The site on this Ner winged helix-turn-helix DNA-binding domain-containing protein, from Acetobacteraceae, posed a problem of shape and polarity. It offered a binder a largely nonpolar helical surface bordered by charged side chains, so a nanobody had to cover the greasy part while accommodating the polar rim.

Target sequence: MAQKPMGMHPEDIKAALRKMFGSLAAFSVMIGRDSRAVSKTIATPGYSVPIEREIAKALKVAVKAIWPDRYHSDGTPVSFVVPRIPTALRGSAHRQNEVAA

Starting nanobody: EVQLVESGGGLVQPGGSLRLSCTASGMLSDILIMGWYRQAPGNQRELAATIAGETYPYYADSVKGRFTISRDKNTVYLQMNSLKPEDTAVYYCHLVLSRRGGGVDEYWGQGTQVTVSS

Computed backbone of the complex, before any changes:
Amino acid sequence: MAQKPMGMHPEDIKAALRKMFGSLAAFSVMIGRDSRAVSKTIATPGYSVPIEREIAKALKVAVKAIWPDRYHSDGTPVSFVVPRIPTALRGSAHRQNEVAA
Amino acid sequence: EVQLVESGGGLVQPGGSLRLSCTASGMLSDILIMGWYRQAPGNQRELAATIAGETYPYYADSVKGRFTISRDKNTVYLQMNSLKPEDTAVYYCHLVLSRRGGGVDEYWGQGTQVTVSS
Repeated sequence: MAQKPMGMHPEDIKAALRKMFGSLAAFSVMIGRDSRAVSKTIATPGYSVPIEREIAKALKVAVKAIWPDRYHSDGTPVSFVVPRIPTALRGSAHRQNEVAA
Repeated sequence: EVQLVESGGGLVQPGGSLRLSCTASGMLSDILIMGWYRQAPGNQRELAATIAGETYPYYADSVKGRFTISRDKNTVYLQMNSLKPEDTAVYYCHLVLSRRGGGVDEYWGQGTQVTVSS
């Protein structure tokens, strides 16, 4: 598949951050956020684009290399807002998040 | 049982420099993060700079390029150059220790005043 590289598994992201910072809570606090914010960002697409960027900066890789499914091919973030009941055709889609932090 | 002692604040003219220090003492587990927050009158306390371990700094955008954080064992320093009136605030030392079970414990100093005025 030539269009997107493989992303990082959530457990590999967590392990790398724990190795660098001691814990996900410590990294969250280091960047001025709630102690659970980094773990929530890893677990939940669209929770916080700014925190995704901080993780990418810490790991020294592009943010879409970590989460290719969270970003369009041009590098802009995918919207994860669900302003109405999601369509369940394949059991997956949040349709938009125009204000995701 | 954990204590933080800050020093180095004061009055300085715009463009001047100050160096803050903070030493942690008492019953310390592993120190994960040390850093500095600041609070101007009428504002919320905001992060200025933090350092993970002794080698990984993080800076608020408003201070990047002017402030340098460093740590030696239990003491954190903030070198503040090219100071501006907007930097006027009480600066609080921040300490993050490891907790058994995977969380963190946070501690705060009493604050030291930095005033940048003509």

All structures and outcomes here came from computed assessments of the interface, and no affinity was measured. Residues are numbered sequentially along each chain, without an antibody numbering scheme.

At the outset, the binder's CDR2 lay against target Met20, Phe21, Met30, Ile31, Glu54 and Ala58, while CDR1 and CDR3 reached Ala26 and its neighbours. Each step made one mutation in the best design so far, called the parent.

## Step 1: Tyr58 to Arg

Changing Tyr58 to Arg in CDR2 was predicted to make binding much weaker. The tyrosine had packed against target Met30, Ile31 and Glu54, whereas the variant could not be placed reliably. Arginine might pair with a glutamate, but it was probably a poor substitute for a ring against the two nonpolar residues.

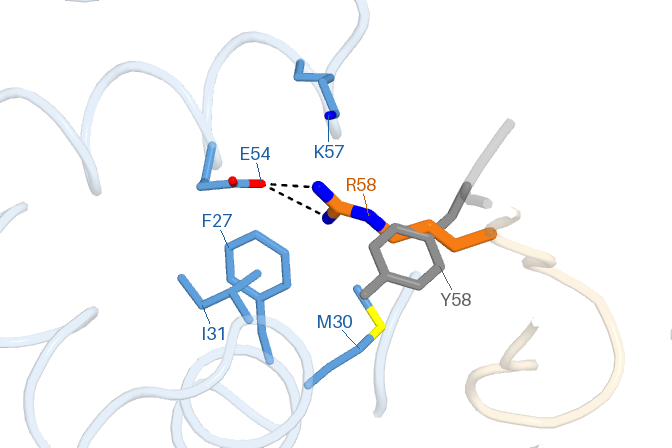
Binder Tyr58 to Arg, with the old side chain gray, the new one orange, and target Phe27, Met30, Ile31, Glu54 and Lys57 blue. In every panel, a dashed line is a polar contact in that particular model; only those that persist from model to model count as bonds in the text.

## Step 2: Val96 to Ile

Predicted affinity fell with Val96 to Ile in CDR3. The valine had only grazed target Val29, and the variant's binding geometry was uncertain. So light a contact does little to explain the loss, though the extra carbon may have lacked room.

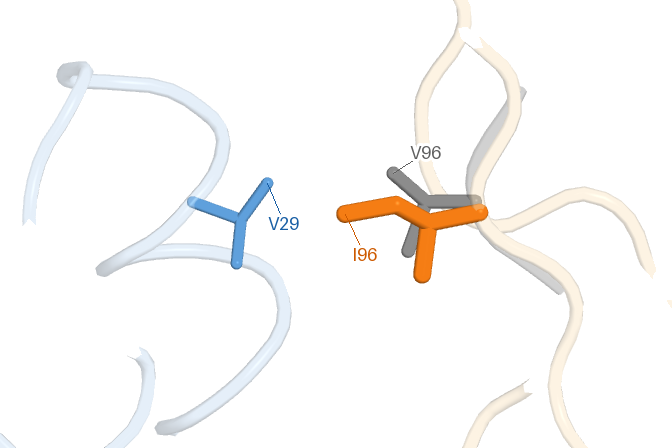
Binder Val96 to Ile near target Val29, with the variant laid onto the parent's pose.

## Step 3: Tyr58 to Leu

Tyr58 to Leu was predicted to be very harmful. No dependable arrangement replaced the ring's packing on target Met30, Ile31 and Glu54. Since leucine is nonpolar, greasiness alone apparently could not stand in for tyrosine's reach and flat face.

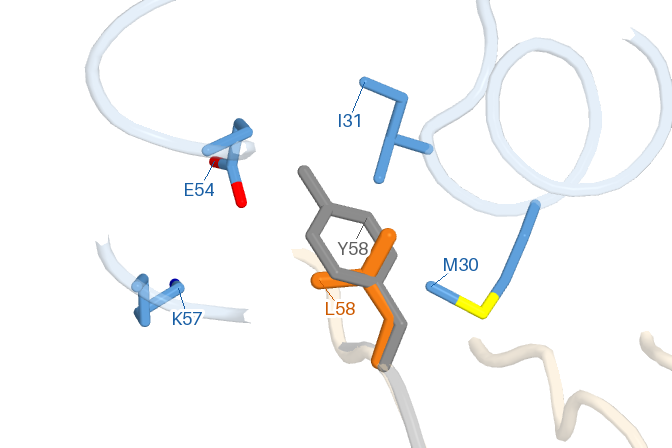
Binder Tyr58 to Leu, overlaid on the parent's pose, with target Met30, Ile31, Glu54 and Lys57.

## Step 4: Pro57 to Lys

With Pro57 to Lys in CDR2, the nanobody was predicted to bind far more tightly, and it became the parent. Proline had made no persistent contact, and lysine merely brushed target Met30, but the binder settled into a different position. The gain may have come indirectly, through the seating of the neighbouring binder residues Tyr56 and Tyr58.

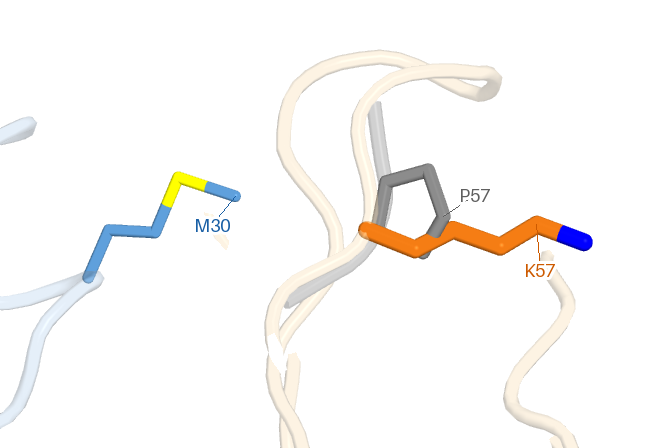
Binder Pro57 to Lys beside target Met30.

## Step 5: Lys57 to His

Replacing the binder's new Lys57 with His sharply lowered predicted affinity. Lysine's slight touch on target Met30 gave way to an uncertain complex. Histidine also frees the backbone from proline's ring, so that freedom alone seemed insufficient; lysine's flexibility or charge may have mattered too.

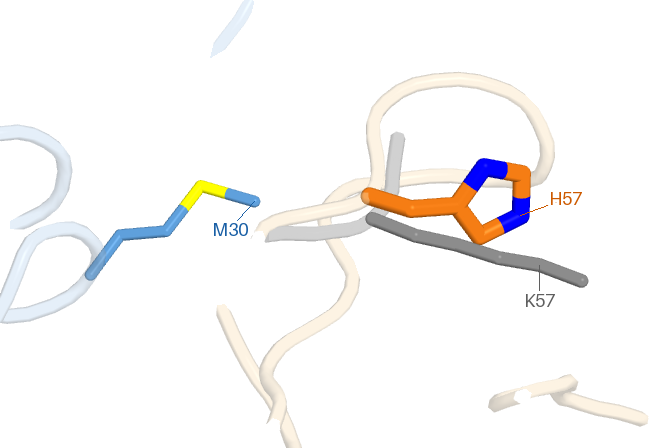
Binder Lys57 to His beside target Met30.

## Step 6: Val104 to Asn

Val104 to Asn in CDR3 was predicted to weaken binding. Valine had rested on target Ala25 and Ala26; asparagine instead lay against Gly22 and hydrogen-bonded to Ser23 and the Phe21 backbone. Binder Leu32 moved from target Ala26 to Phe21, and binder Tyr56 gained packing, but Tyr58 and Glu106 lost their contacts with target Met30 and Val29, respectively. The new hydrogen bonds, which must compete with water, apparently did not repay the lost packing.

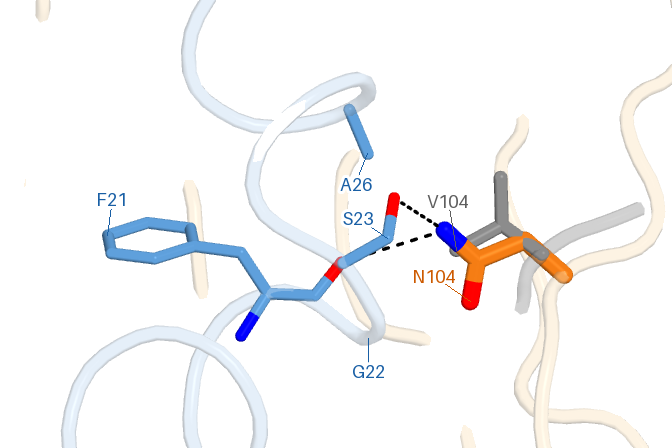
Binder Val104 to Asn with target Phe21, Gly22, Ser23 and Ala26, the parent laid onto the new pose.

## Step 7: Gly103 to Pro

Gly103 to Pro in CDR3 was predicted to be harmless but brought no clear gain, so the parent stayed. Glycine had skimmed target Ala25, while proline made no lasting contact. As the binder shifted, its Ile31 and Ile33 reached target Phe21 and its Tyr56 reached Phe27, while contacts with target Ala26 and Met30 were lost. These exchanges may have cancelled out.

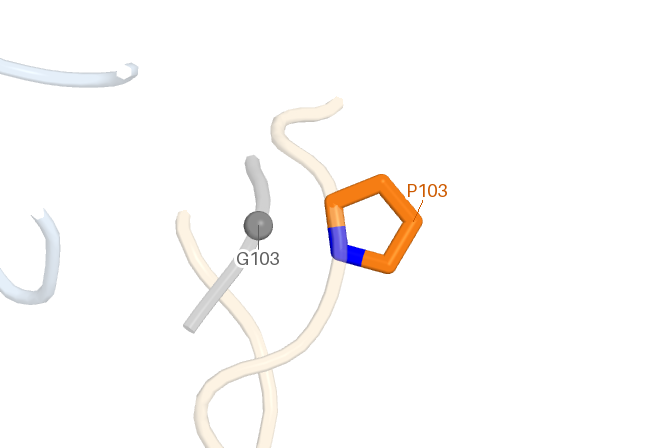
Binder Gly103 to Pro, with the parent laid onto the new pose and no target residue close enough to draw.

## Step 8: Leu97 to Arg

Predicted affinity rose with Leu97 to Arg in CDR3, and the mutation was carried forward. Neither side chain touched the target consistently, and binder Ile33 actually lost its packing on target Ala26. The contacts therefore did not explain the improvement; an effect on loop conformation is one possibility.

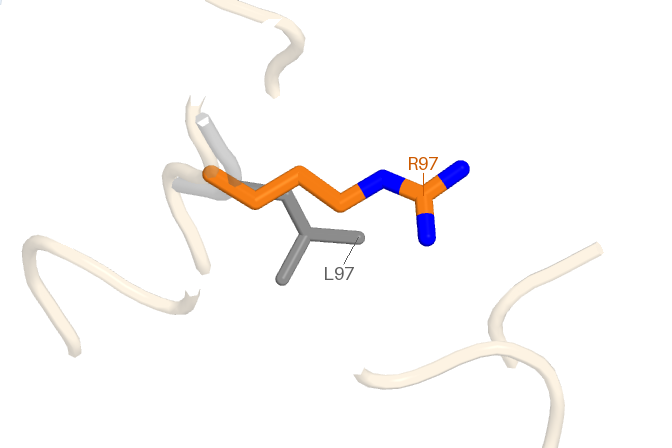
Binder Leu97 to Arg, with the parent laid onto the new pose and no target residue within drawing range.

## Step 9: Tyr58 to Leu

Made in the current parent, Tyr58 to Leu was again predicted to bind much more weakly. Leucine kept the contacts with target Met30 and Ile31 but not Glu54, and the binder moved. Its Ile33 and Val96 gained target Ala26, but its framework Leu47 left target Ile31, and its Thr50 and Tyr56 lost hydrogen bonds to the backbones of target Met30 and Ala58. The aromatic ring thus seemed to help position the surrounding interface.

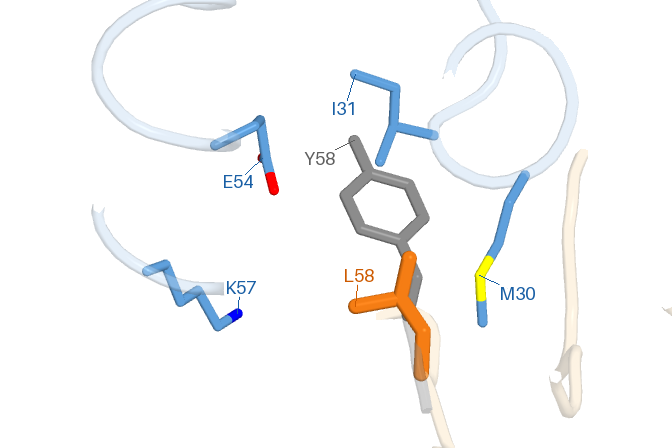
Binder Tyr58 to Leu among target Met30, Ile31, Glu54 and Lys57.

## Step 10: Ala52 to Val

Ala52 to Val in CDR2 caused a steep drop in predicted affinity. Alanine's methyl group had sat against target Phe21 and Met30, and the variant found no convincing fit. A branched side chain was probably too bulky for so close an approach.

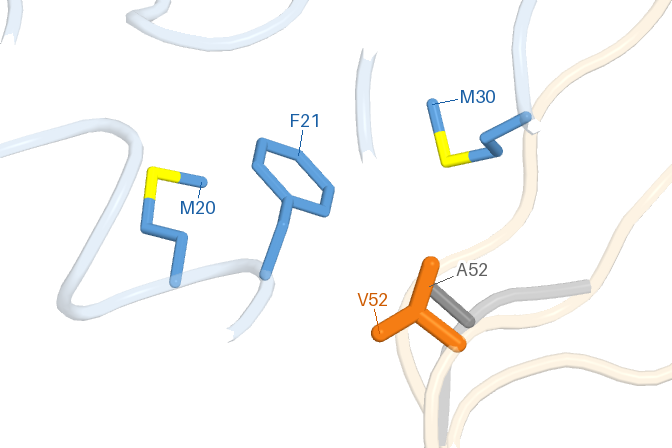
Binder Ala52 to Val facing target Met20, Phe21 and Met30.

## Step 11: Ala52 to Gly

Ala52 to Gly was predicted to be helpful and gave the next parent. Glycine made only glancing contact with target Phe21 and Met30, but the binder resettled, bringing its Ile31 onto Phe21 and its Ile33 onto Phe21 and Ala26. Binder Leu32 and Tyr58 left target Ala26 and Met30, respectively, and binder Tyr56 lost its hydrogen bond to the target Ala58 backbone. Removing the methyl plausibly made room for better CDR1 packing.

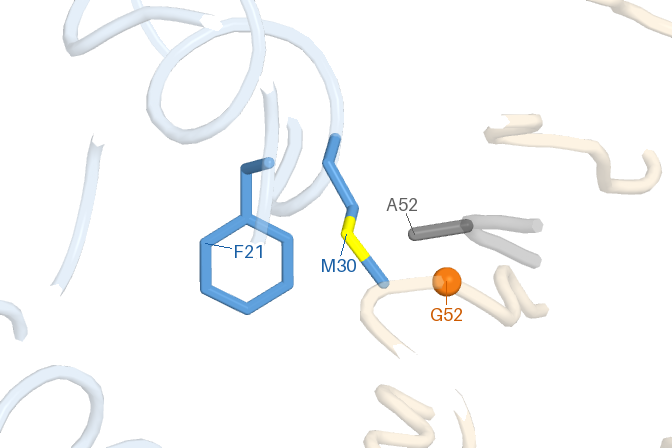
Binder Ala52 to Gly facing target Phe21 and Met30.

## Step 12: Gly53 to Pro

Gly53 to Pro in CDR2 left predicted affinity essentially unchanged and was not kept. Glycine had lightly touched target Met20 and Phe21; proline packed against Phe21, while binder Val96 lost contact with target Ala26. The compact ring seemed to fit without a net benefit.

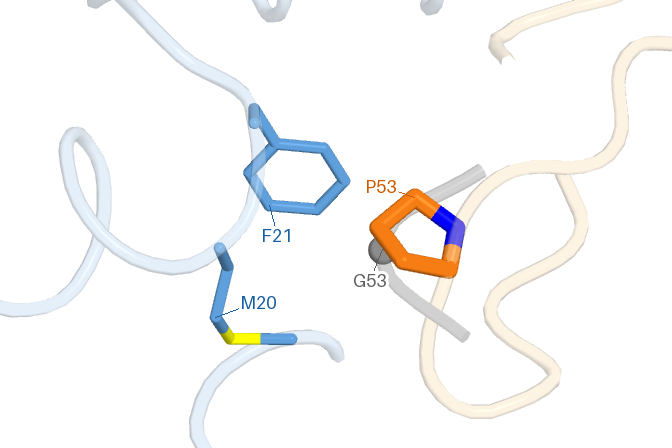
Binder Gly53 to Pro near target Met20 and Phe21.

## Step 13: Ile33 to Leu

The CDR1 mutation Ile33 to Leu was predicted to weaken binding greatly. Isoleucine had bridged target Phe21, Ala26 and Met30, whereas its isomer yielded no trustworthy complex. With size and polarity nearly identical, the position of the branch was the likely difference.

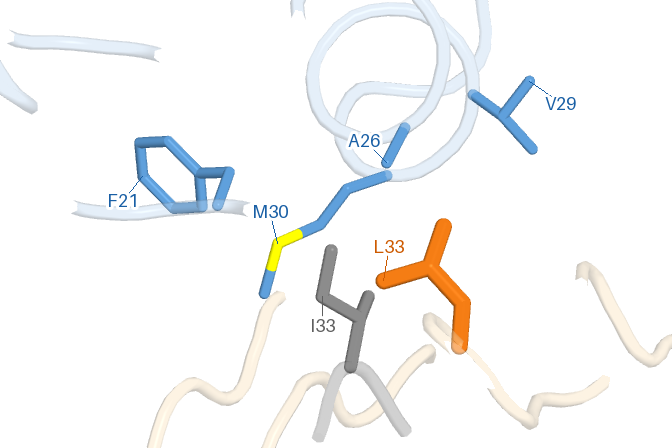
Binder Ile33 to Leu with target Phe21, Ala26, Val29 and Met30.

## Step 14: Ile33 to Arg

Ile33 to Arg was predicted to be severely harmful. The variant's placement was unresolved, leaving no clear replacement for isoleucine's packing on target Phe21, Ala26 and Met30. Besides differing in shape, arginine would bring a charge to a patch that offers it no acidic partner.

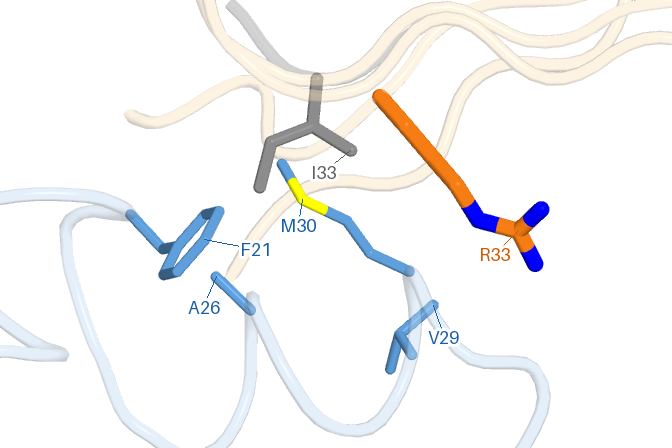
Binder Ile33 to Arg with target Phe21, Ala26, Val29 and Met30.

## Step 15: Tyr56 to Asp

Predicted affinity plunged with Tyr56 to Asp in CDR2. Tyrosine had packed against target Phe21, Phe27, Met30, Ile31, Lys57 and Ala58 and hydrogen-bonded to Glu54. The variant could not be positioned with confidence. A short carboxylate would probably leave that space unfilled and could repel the glutamate.

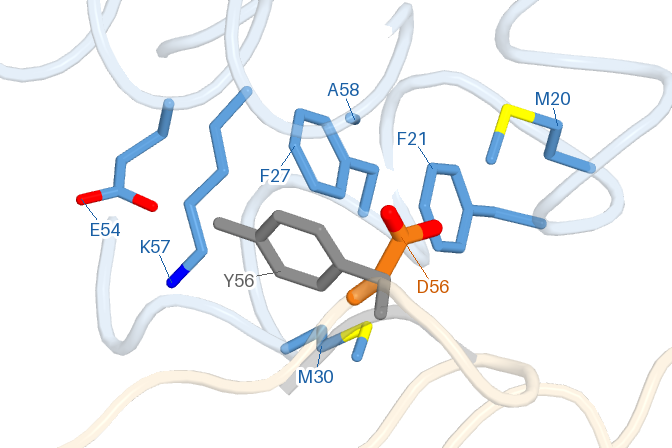
Binder Tyr56 to Asp, overlaid on the parent's pose, with target Met20, Phe21, Phe27, Met30, Glu54, Lys57 and Ala58.

## Step 16: Val104 to Ala

With Val104 to Ala, the design was predicted to bind far more weakly. Alanine did not maintain valine's contact with target Ala25 and Ala26. Binder Ser98 also lost its hydrogen bonds to target Ser23, and binder Ile31 left target Phe21. Together with the asparagine result, this suggested that nonpolar bulk here steadied the interface.

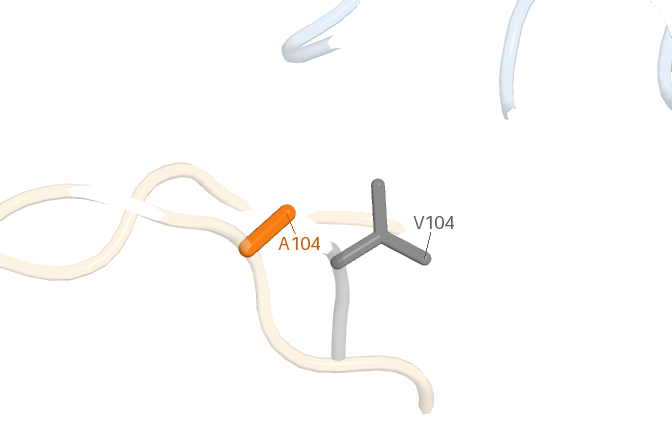
Binder Val104 to Ala, with the parent laid onto the new pose and no target residue near enough to show.

## Step 17: Gly53 to Lys

Gly53 to Lys lowered predicted affinity substantially. Glycine's faint contacts with target Met20 and Phe21 disappeared, as did the packing of binder Ile31 and Ile33 on Phe21 and of binder Tyr56 on target Phe27. Binder Leu47 reached target Gly32, but binder Lys64 approached the like-charged target Lys57. Unlike compact proline, a long, charged side chain seemed to unseat the binder.

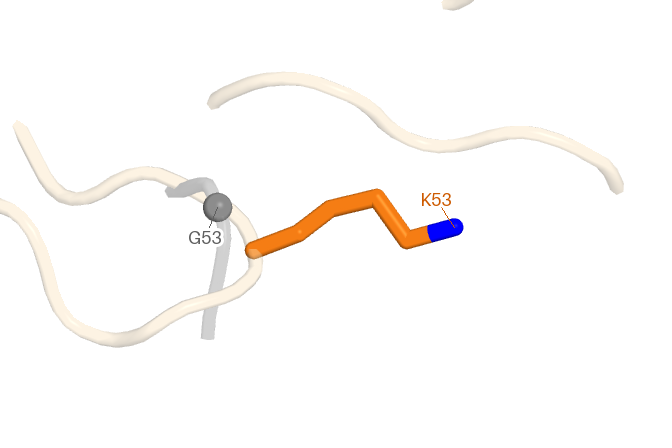
Binder Gly53 to Lys, with the parent laid onto the new pose and no target residue close enough to draw.

## Step 18: Gly52 to Trp

Gly52 to Trp was predicted to be strongly harmful. Glycine had just reached target Phe21 and Met30, and the tryptophan variant had no well-defined binding mode. As with valine, crowding was the likely cause.

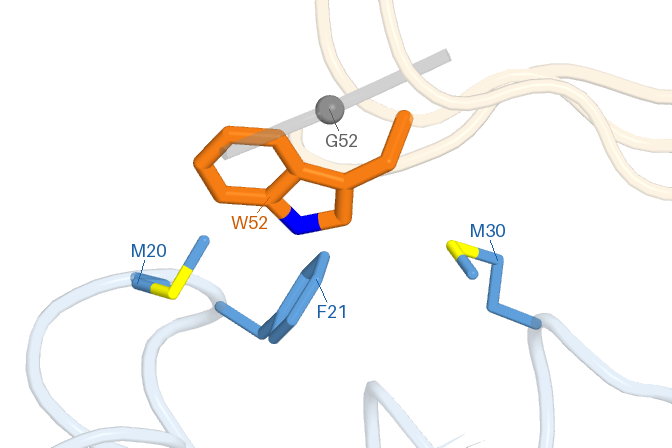
Binder Gly52 to Trp facing target Met20, Phe21 and Met30.

## The resulting design

The best design was the one from step 11, combining Pro57 to Lys, Leu97 to Arg and Ala52 to Gly. It was predicted to bind far more tightly than the starting nanobody, with a confidently modelled interface.

Final sequence: EVQLVESGGGLVQPGGSLRLSCTASGMLSDILIMGWYRQAPGNQRELAATIGGETYKYYADSVKGRFTISRDKNTVYLQMNSLKPEDTAVYYCHLVRSRRGGGVDEYWGQGTQVTVSS

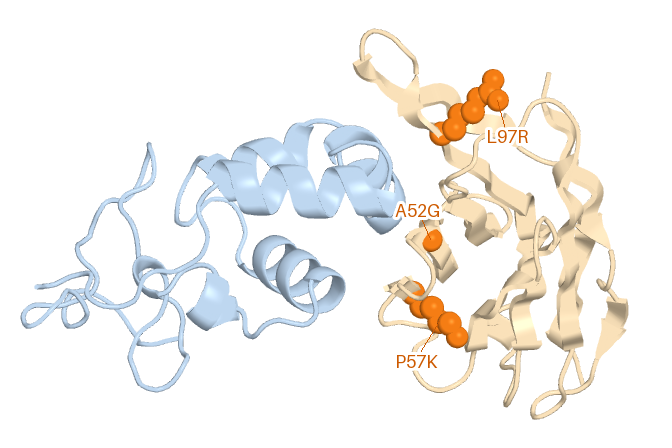
The whole final complex, with the target pale blue, the binder pale orange, and side chains that differ from the start as orange spheres.

The predictions favored close, shape-matched coverage of target Phe21, Ala26, Met30 and Ile31. On the binder, that meant tyrosines at 56 and 58 spanning the nonpolar surface and Glu54, a β-branched isoleucine at 33, and valines at 96 and 104 against the Ala25 to Val29 stretch. Hydrogen bonds from binder Thr50, Tyr56 and Ser98 to the target's Met30 backbone, Glu54 and Ser23, respectively, accompanied this packing.

They also favored glycine at binder position 52 and a compact residue at 53. Lysine at 57, whose backbone hydrogen-bonded to target Lys57 in the final model, and arginine at 97 were preferred for less evident reasons. The changes to avoid, by these predictions, were added bulk at 52 or 96, charge at 33, 53, 56 or 58, histidine at 57, a smaller or polar residue at 104, and even seemingly mild leucine substitutions at 33 or 58.